# Reworking a Minibinder Surface for a Peptidase C39-like Protein

The target was a peptidase C39-like domain-containing protein from an unclassified Candidatus Absconditabacteria bacterium.

Target sequence: MDYPKYQINFMPESYYGYCSTACFMGILNYFRYTQFNMKDTRDVMKIAKMGRYKFGVGLDTYEMGYALSRLGFKVTIGDLGRYEDQISYINDPISYITQKHKDSKYQNFIKNGKRVDMNGNNTFDFCDTYISKKVLECSEIDKFYNIEPLSFIKKYQNENTLFILSVNRNVLYDQEPEEGISGGHVVLCKGYKDGMFEIYDPGPYKKPDLIPIEKVIKAMDDLNKTYSIIAVSDINSTS

Starting design, a minibinder and the first baseline: MSDSDSTDNVEIDFEKADRVAEKAIKEAEKKKGGKLSRKDKIEVVQKAMKELLKGGKVSTRFILIYAILYVGKIAR

Co-folded model of the target and the binder:
Amino acid sequence: MDYPKYQINFMPESYYGYCSTACFMGILNYFRYTQFNMKDTRDVMKIAKMGRYKFGVGLDTYEMGYALSRLGFKVTIGDLGRYEDQISYINDPISYITQKHKDSKYQNFIKNGKRVDMNGNNTFDFCDTYISKKVLECSEIDKFYNIEPLSFIKKYQNENTLFILSVNRNVLYDQEPEEGISGGHVVLCKGYKDGMFEIYDPGPYKKPDLIPIEKVIKAMDDLNKTYSIIAVSDINSTS
Amino acid sequence: MSDSDSTDNVEIDFEKADRVAEKAIKEAEKKKGGKLSRKDKIEVVQKAMKELLKGGKVSTRFILIYAILYVGKIAR
């Protein structure tokens, strides 16, 4: 088989609030040669969430990982936190989220385990533990805790793997925070080369982009290590 | 503008859809006496899904997307 040529222009252009959905479609386009864009959001999300679609709410990284595993990708989750943190979250998500974010500059936008915008609209539900429980029970998803981001990426990077990263976009791009906007953002990463990560951002940025490793790590650390890195591969075709 | 949650979405039994798609491919391969191409598998699944979901609130595009993703999954 010839070397597979993955799509270069795979990332759909996202609009505000849909970066995770755009990255999910980008992964499908990259590996499966589809041409999904934001017009396909409803149809793709209905399939990805197995009917648990919530209008206006994106995918968290565990949700993306679970959906991709069910679509036949090899998924490896590198959680920056401890296994015990995951168990505490599942047992009492409101208390866990409140405590985890109490020193965050964004804590005022977390109400009853939900992220809210300046108008009080729910933009994300941190307390929906259904997918987290499914991921823990899924033996096909490899899960690691207390990971160091660079070591994890170096270990799993290859020509058939993309990484899902959660970052603070204001830290990543040296932008001033907007009031009421947390800066939480999802990007894809192809890997590490010469002190740089190759970043694919669904926002209105030049693509691909090489960003210094220390900047990316700082942008991930700014999210208070409540997020994970997801390695996604489509490599089981030869069994 | 987005609302926080909508419970009005039509539920689709994806487990039944997957079983119907699997059966449709197997029956078509039996009639042919051999494996279907990826394109032919997608067409077979689309036809089966159009029948399964007729009268429902799904578009032809949704059915195509499902078929593409289903066939991609089983190709592993």
């Amino acid at each position: 088989m010839d070397y597979p040529k993955y799509q270069i222009n795979f990332m759909p252009e996202s609009y505000y609030g849909y970066c995770s959905t755009a990255c999910f479609m980008g992964i499908l386009n990259y590996f499966r040669y589809t041409q999904f864009n934001m017009k396909d959001t409803r149809d793709v999300m209905k399939i990805a969430k197995m009917g648990r679609y919530k209008f206006g709410v994106g995918l968290d990284t565990y949700e993306m990982g679970y959906a991709l595993s069910r679509l036949g990708f090899k998924v490896t989750i590198g959680d920056l936190g401890r296994y015990e943190d995951q168990i505490s979250y599942i047992n009492d998500p409101i208390s866990y989220i409140t405590q985890k974010h109490k020193d965050s500059k964004y804590q005022n936008f977390i109400k009853n385990g939900k992220r809210v915008d300046m108008n009080g609209n729910n933009t994300f539900d941190f307390c929906d533990t259904y997918i987290s429980k499914k991921v823990l029970e899924c033996s096909e998803i490899d899960k690691f805790y207390n990971i160091e981001p660079l070591s994890f990426i170096k270990k799993y990077q290859n020509e058939n793997t993309l990484f899902i990263l959660s970052v603070n976009r204001n830290v990543l791009y040296d932008q001033e925070p907007e009031e009421g906007i947390s800066g939480g953002h999802v990007v894809l990463c192809k890997g590490y080369k010469d002190g740089m990560f190759e970043i694919y951002d669904p926002g209105p940025y030049k693509k691909p982009d090489l960003i210094p490793i220390e900047k990316v790590i700082k942008a991930m650390d700014d999210l208070n290590k409540t997020y994970s890195i997801i390695a996604v591969s489509d490599i089981n075709s030869t069994s | 503008m987005s609302d926080s949650d909508s419970t009005d979405n039509v539920e689709i039994d994806f487990e039944k859809a997957d079983r119907v798609a699997e059966k449709a491919i197997k029956e078509a391969e039996k009639k042919k006496g051999g494996k279907l191409s990826r394109k032919d598998k997608i067409e077979v699944v689309q036809k089966a899904m159009k029948e399964l979901l007729k009268g429902g609130k799904v578009s032809t595009r949704f059915i195509l997307i499902y078929a593409i993703l289903y066939v991609g999954k089983i190709a592993r």

Nothing here was tested at the bench: the structures, and every effect on binding, are a model's predictions.

## S59H and I65Y

The first design carried two mutations, S59H in a loop and I65Y in helix 4. It scored far below the baseline, which stayed as it was. In the baseline, binder Ser59 only grazed target Asp43, while binder Ile65 was buried against target Phe36, Asp40, Val44 and Ile47. With both mutations in place, the model could no longer dock the binder with confidence. Tyrosine is much larger than isoleucine and may not have fitted the space that Ile65 filled, though S59H changed at the same time.

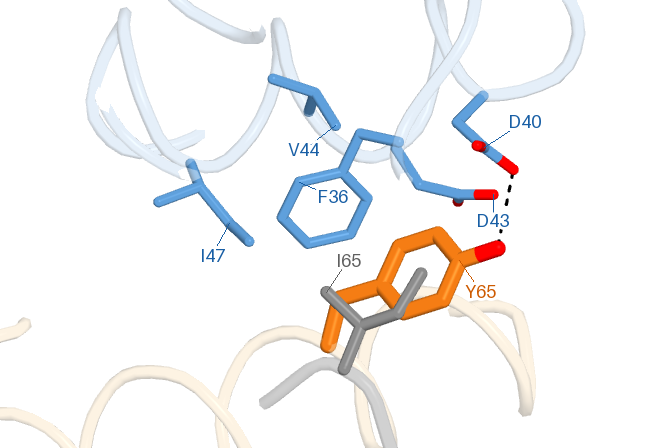
Close-up of I65Y beside target Phe36, Asp40, Asp43, Val44 and Ile47, with the old side chain in gray, the new one in orange and the target's residues in blue. Each close-up shows one of several predicted models, with close polar atoms joined by dashes; only those that persist from model to model count as bonds in the text.

## S4E, R61K, L69K and R76I

This design combined S4E in helix 1, R61K and L69K in helix 4, and R76I at the end of the chain. Its score, too, fell far below the baseline, and none of the four was kept. Binder Ser4 had no steady contact to lose. Arg61 had formed a salt bridge with target Asp40, Leu69 had nestled among target Leu28, Phe36 and Ile47, and Arg76 had lain against target Asn236. No reliable pose remained. L69K probably hurt, since it put a charge into a greasy patch, but the four mutations were not separated.

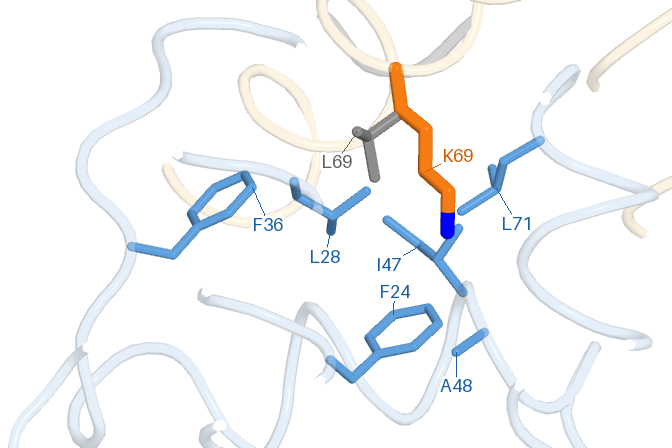
Close-up of L69K, laid onto the earlier design's pose, near target Leu28, Phe36, Ile47 and Leu71.

## D3I and K73S

Here D3I altered helix 1 and K73S altered helix 4. The design scored far below the baseline and was set aside. Binder Asp3 had touched nothing steadily, whereas the long side chain of binder Lys73 had rested on target Leu71. The model found no trustworthy placement for the new version. Serine is probably too short to replace that contact, although D3I may have contributed.

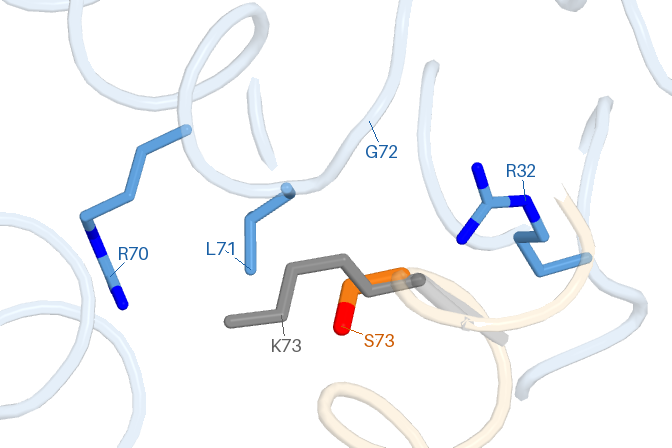
Close-up of K73S near target Arg32, Arg70, Leu71 and Gly72.

## D3Q and D5S

Two acidic residues of helix 1 were made neutral, by D3Q and D5S. The design scored level with the baseline, so the baseline was retained. Neither position had a steady target contact before or after the change, which probably explains the flat result. One contact appeared elsewhere: the backbone of binder Lys57 made a hydrogen bond to target Lys46. It brought no visible gain in score.

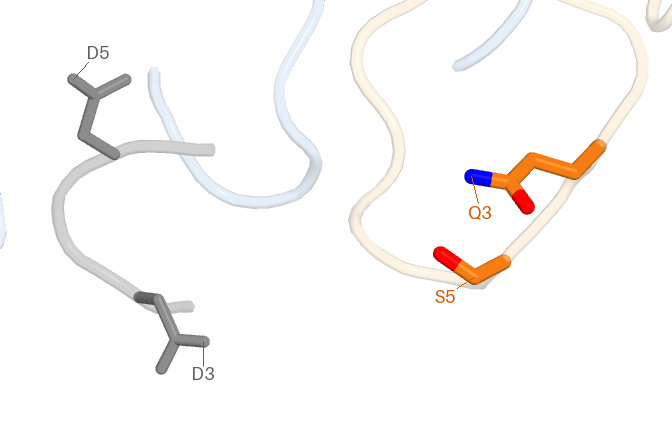
Close-up of D3Q and D5S, with the old binder laid onto the new pose and no target residue close enough to be drawn.

## S6A, N9F, F62Y and L69F

Helix 1 received S6A and N9F, and helix 4 received F62Y and L69F. Far below the baseline once more, this design was not carried forward. Binder Ser6 had no steady contact, and Asn9 made only a slight one with target Tyr53. The other two sat in the interface: Phe62 against target Asp43, Lys46 and Ile47, and Leu69 against target Leu28, Phe36 and Ile47. The confident pose was lost. Phenylalanine at position 69 may have been too bulky for the space leucine occupied, but the group gives no proof of which mutation mattered.

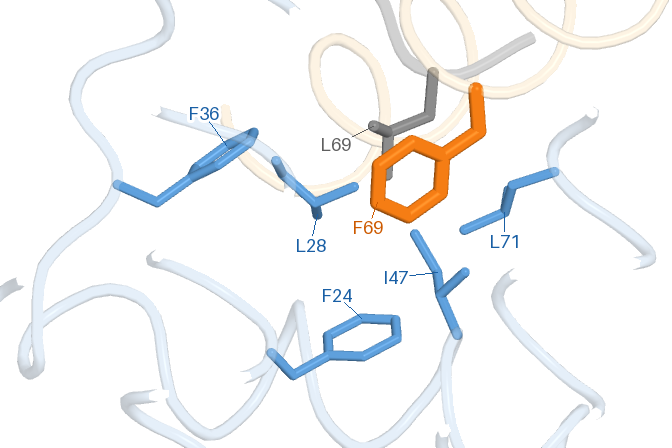
Close-up of L69F near target Leu28, Phe36, Ile47 and Leu71.

## S6E, R61I, L69K and G72K

The next design joined S6E in helix 1 to R61I, L69K and G72K in helix 4. It scored far below the baseline, which again stood. Arg61 had paired with target Asp40, Leu69 had filled its greasy patch, and binder Gly72 had lightly touched target Arg32; Ser6 had no steady contact. None of these contacts could be traced afterward, because the pose was no longer reliable. Isoleucine carries no charge and so could not have kept the salt bridge with Asp40, one likely cost among several possible ones.

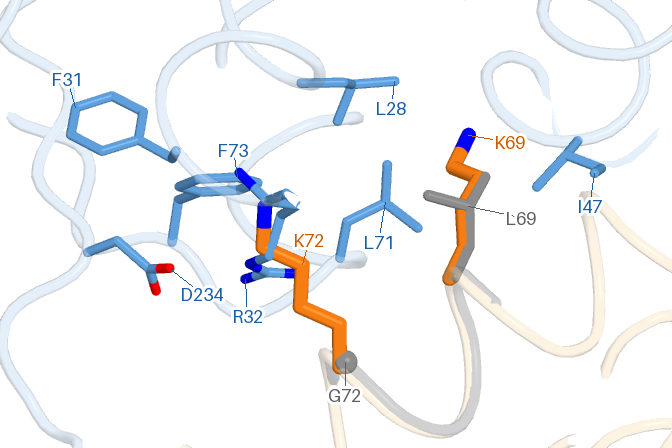
Close-up of L69K and G72K, laid onto the earlier design's pose, near target Leu28, Arg32, Ile47 and Leu71.

## S2Y, S4Y, E11W and I68L

Three aromatic residues came in through S2Y, S4Y and E11W, along with I68L in helix 4. The result was a score far below the baseline, and all four were dropped. Before the change, binder Ser2 and Ser4 had no steady target contacts, Glu11 only brushed target Met50, and Ile68 only brushed target Thr34. The model then lost its confidence in the pose. The contacts don't explain so large a drop.

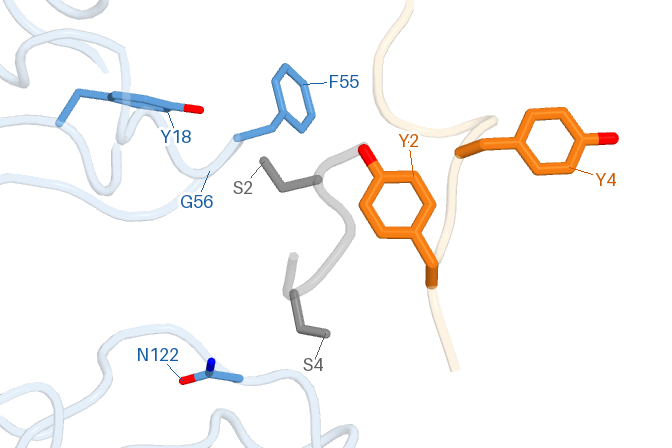
Close-up of S2Y and S4Y, laid onto the earlier design's pose, near target Tyr18, Phe55, Gly56 and Asn122.

## S2A, F14Y, I65L and Y66Q

This design paired S2A near the start of the chain with F14Y in helix 2 and with I65L and Y66Q in helix 4. It came out far below the baseline and was not kept. Phe14 had packed against target Ile47 and Met50, Ile65 against target Phe36, Asp40, Val44 and Ile47, and Tyr66 had made slight contact with Ile47. No confident pose survived. Leucine is as greasy as isoleucine but branches differently, so shape may matter at position 65; the other mutations leave that open.

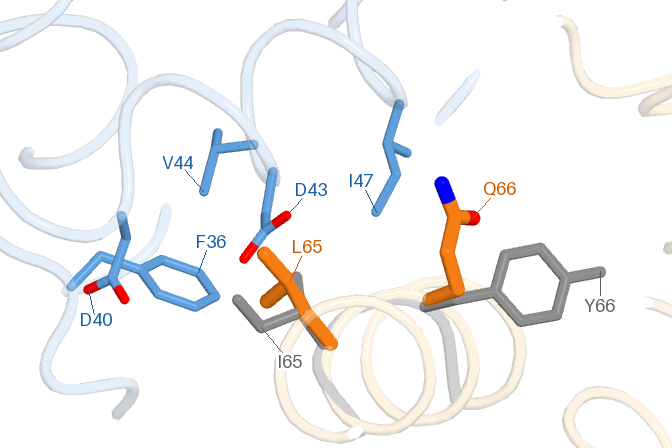
Close-up of I65L and Y66Q, laid onto the earlier design's pose, near target Phe36, Asp40, Asp43, Val44 and Ile47.

## R61K and K73L

Two helix 4 residues changed, through R61K and K73L. The design scored below the baseline, a plain loss but not a collapse, and the baseline was unchanged. Lys61 kept the salt bridge with target Asp40, packed on target Phe36 and Asp40, and used its side chain to hydrogen-bond the backbone of target Gln35. Leu73, however, left target Leu71 and lay against target Ala67. The whole binder had settled into a different pose, so the drop cannot be pinned on either mutation; the richer contacts at position 61 evidently did not make up for it.

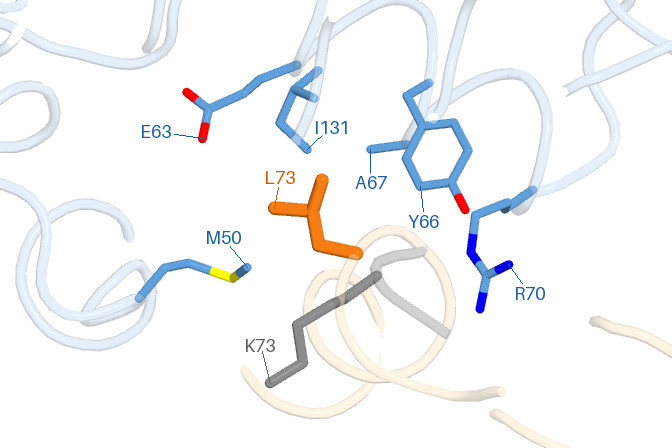
Close-up of K73L, with the old binder laid onto the new pose, near target Met50, Ala67 and Arg70.

## S2T and F14Y

S2T was combined with F14Y, which now appeared without changes at positions 65 and 66. This design scored above the baseline and replaced it, so both mutations were carried forward. Residue 2 had no steady target contact in either form. Tyr14 kept the contacts of Phe14 with target Ile47 and Met50 and added target Gly51, while binder Tyr66 now packed on Ile47. Tyrosine keeps the aromatic ring and adds a polar hydroxyl, which may suit this mixed surface, though S2T was not tested apart from it.

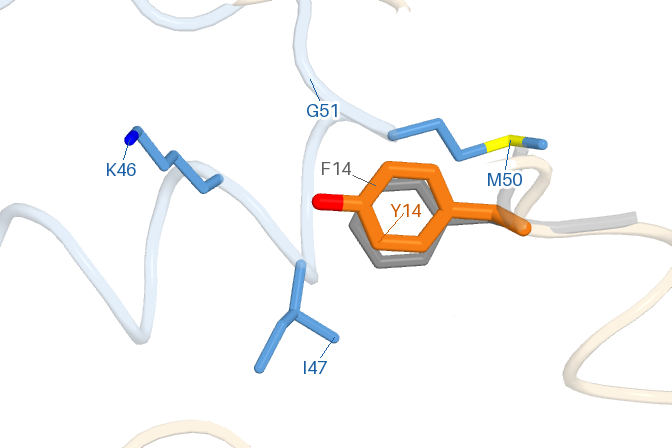
Close-up of F14Y near target Lys46, Ile47, Met50 and Gly51.

## R61K, I65Y, G72Y and R76H

On the new baseline, R61K, I65Y and G72Y altered helix 4, and R76H altered the chain's end. The score dropped far below, and the baseline held. Arg61 had bridged to target Asp40, and Ile65 had packed on target Phe36, Asp43, Val44 and Ile47. The backbone of binder Gly72 had hydrogen-bonded to target Arg32, and the side chain of Arg76 to the backbone of target Gly72. The model could not place the mutant confidently. Large tyrosine side chains may have crowded positions held by a modest isoleucine and a bare glycine.

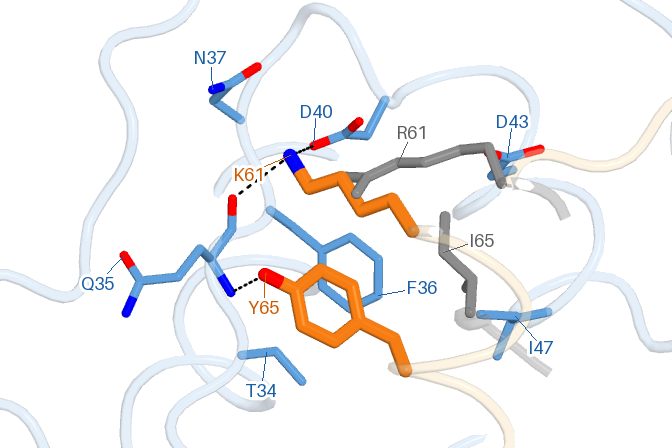
Close-up of I65Y and R61K near target Gln35, Phe36, Asp40, Asp43 and Ile47.

## S4D and F62H

S4D added an acid to helix 1, and F62H changed a contact residue in helix 4. Scoring above the baseline, the design became the new one, with both mutations retained. Residue 4 showed no steady contact before or after. Phe62 had packed on target Asp43 and Ile47; His62 held both, added target Lys46, and formed a hydrogen bond to Asp43. Histidine is both aromatic and polar, so it probably suited a spot where an acid lies beside a greasy residue.

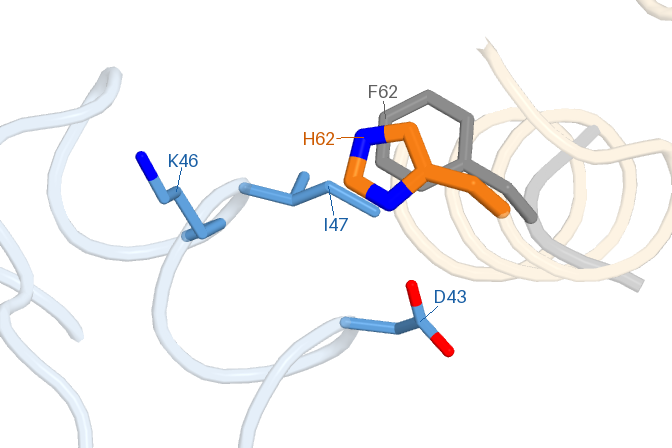
Close-up of F62H near target Asp43, Lys46 and Ile47.

## D5H, Y14L, I68V and L69F

This design brought together D5H in helix 1, Y14L in helix 2, and I68V and L69F in helix 4. It scored far below the baseline, and nothing was carried forward. Tyr14 had packed on target Lys46, Ile47, Met50 and Gly51, and Leu69 on target Leu28, Phe36 and Ile47. Ile68 had only skimmed target Thr34 and Phe36, and Asp5 had no steady contact. Confidence in the pose vanished. Leucine lacks tyrosine's ring and hydroxyl, a possible reason for the loss, but L69F and the others changed too.

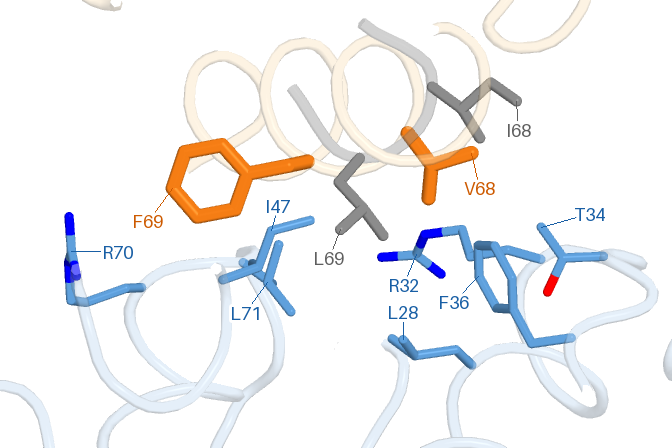
Close-up of L69F and I68V near target Leu28, Thr34, Phe36, Ile47 and Leu71.

## E15D, K26A, L53F and T60R

Four mutations spread across three helices: E15D and K26A in helix 2, L53F in helix 3 and T60R in helix 4. The design scored above the baseline, and all four were carried forward. Yet only residue 15 met the target. Glu15 had packed on target Met50; Asp15 merely touched Met50 and target Arg70. Elsewhere, binder Thr7 gained a contact with target Lys46, while Tyr14 lost Gly51. These small exchanges do not account for the improvement, and no single mutation can be credited.

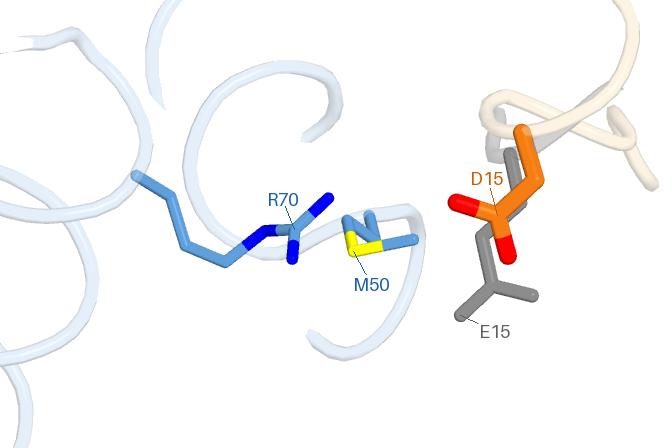
Close-up of E15D near target Met50 and Arg70.

## D4Y, Y14K, H62K and K73Y

The last design carried D4Y in helix 1, Y14K in helix 2, and H62K and K73Y in helix 4. It scored far below the baseline, which therefore remained. Asp4 had sat near target Asp43, a pairing of like charges. Tyr14 had packed on target Lys46, Ile47 and Met50, His62 had hydrogen-bonded to Asp43, and Lys73 had rested on target Leu71. No confident pose was found. Y14K probably set a positive charge near the positive Lys46, though the other three mutations could also have done harm.

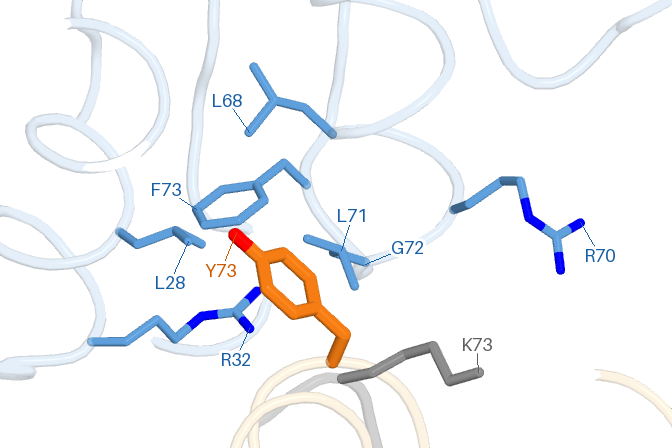
Close-up of K73Y, laid onto the earlier design's pose, near target Arg32, Arg70, Leu71 and Phe73.

## The final design

The best design overall was the baseline that entered that last comparison. It combined S2T, S4D, F14Y, E15D, K26A, L53F, T60R and F62H, and it scored far above the starting design, with a confidently predicted interface.

Final sequence: MTDDDSTDNVEIDYDKADRVAEKAIAEAEKKKGGKLSRKDKIEVVQKAMKELFKGGKVSRRHILIYAILYVGKIAR

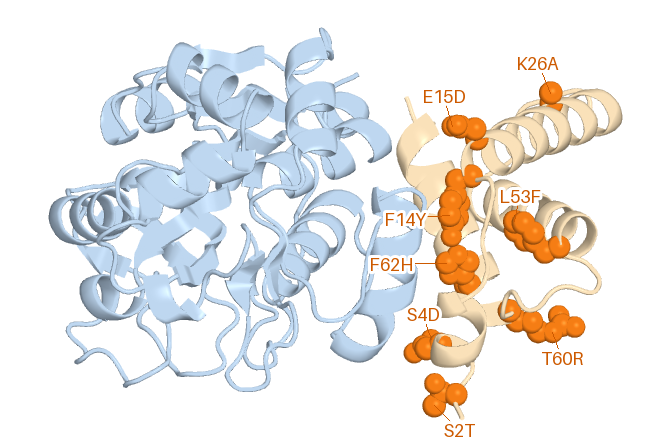
The whole final complex, with the target in pale blue, the binder in pale orange, and the side chains that differ from the start as orange spheres.

## What this target wants from a binder

The predictions favored a binder whose helix 4 supplied most of the contacts, with helix 2 and the start of the chain in support. At its center, positions 65 and 69 called for compact, greasy side chains against target Phe36 and Ile47. Isoleucine and leucine served there; every design with tyrosine or leucine at 65, or lysine or phenylalanine at 69, fell far below, always in company with other mutations.

Around that core, polarity helped where it matched the target. Position 61 favored arginine, facing Asp40. Lysine could keep the salt bridge, but no design containing it scored above its baseline. Position 62 favored histidine, which could both pack and hydrogen-bond to Asp43, and position 14 favored tyrosine over leucine or lysine. F14Y also appeared in a design that failed, so it could not rescue unsuitable partners.

At position 73, lysine resting on Leu71 outlasted serine, leucine and tyrosine. Glycine at 72 was best left alone, since its backbone met Arg32 and both larger replacements came in failed groups. Asp8, which formed a salt bridge with target Arg42, was never varied, so its importance remains untested.

The predictions therefore advise against bulk or charge in the greasy core, and against positive charge beside Lys46. Positions without target contact deserve care too: D3Q with D5S changed nothing, but other groups rose or fell for reasons the contacts do not show.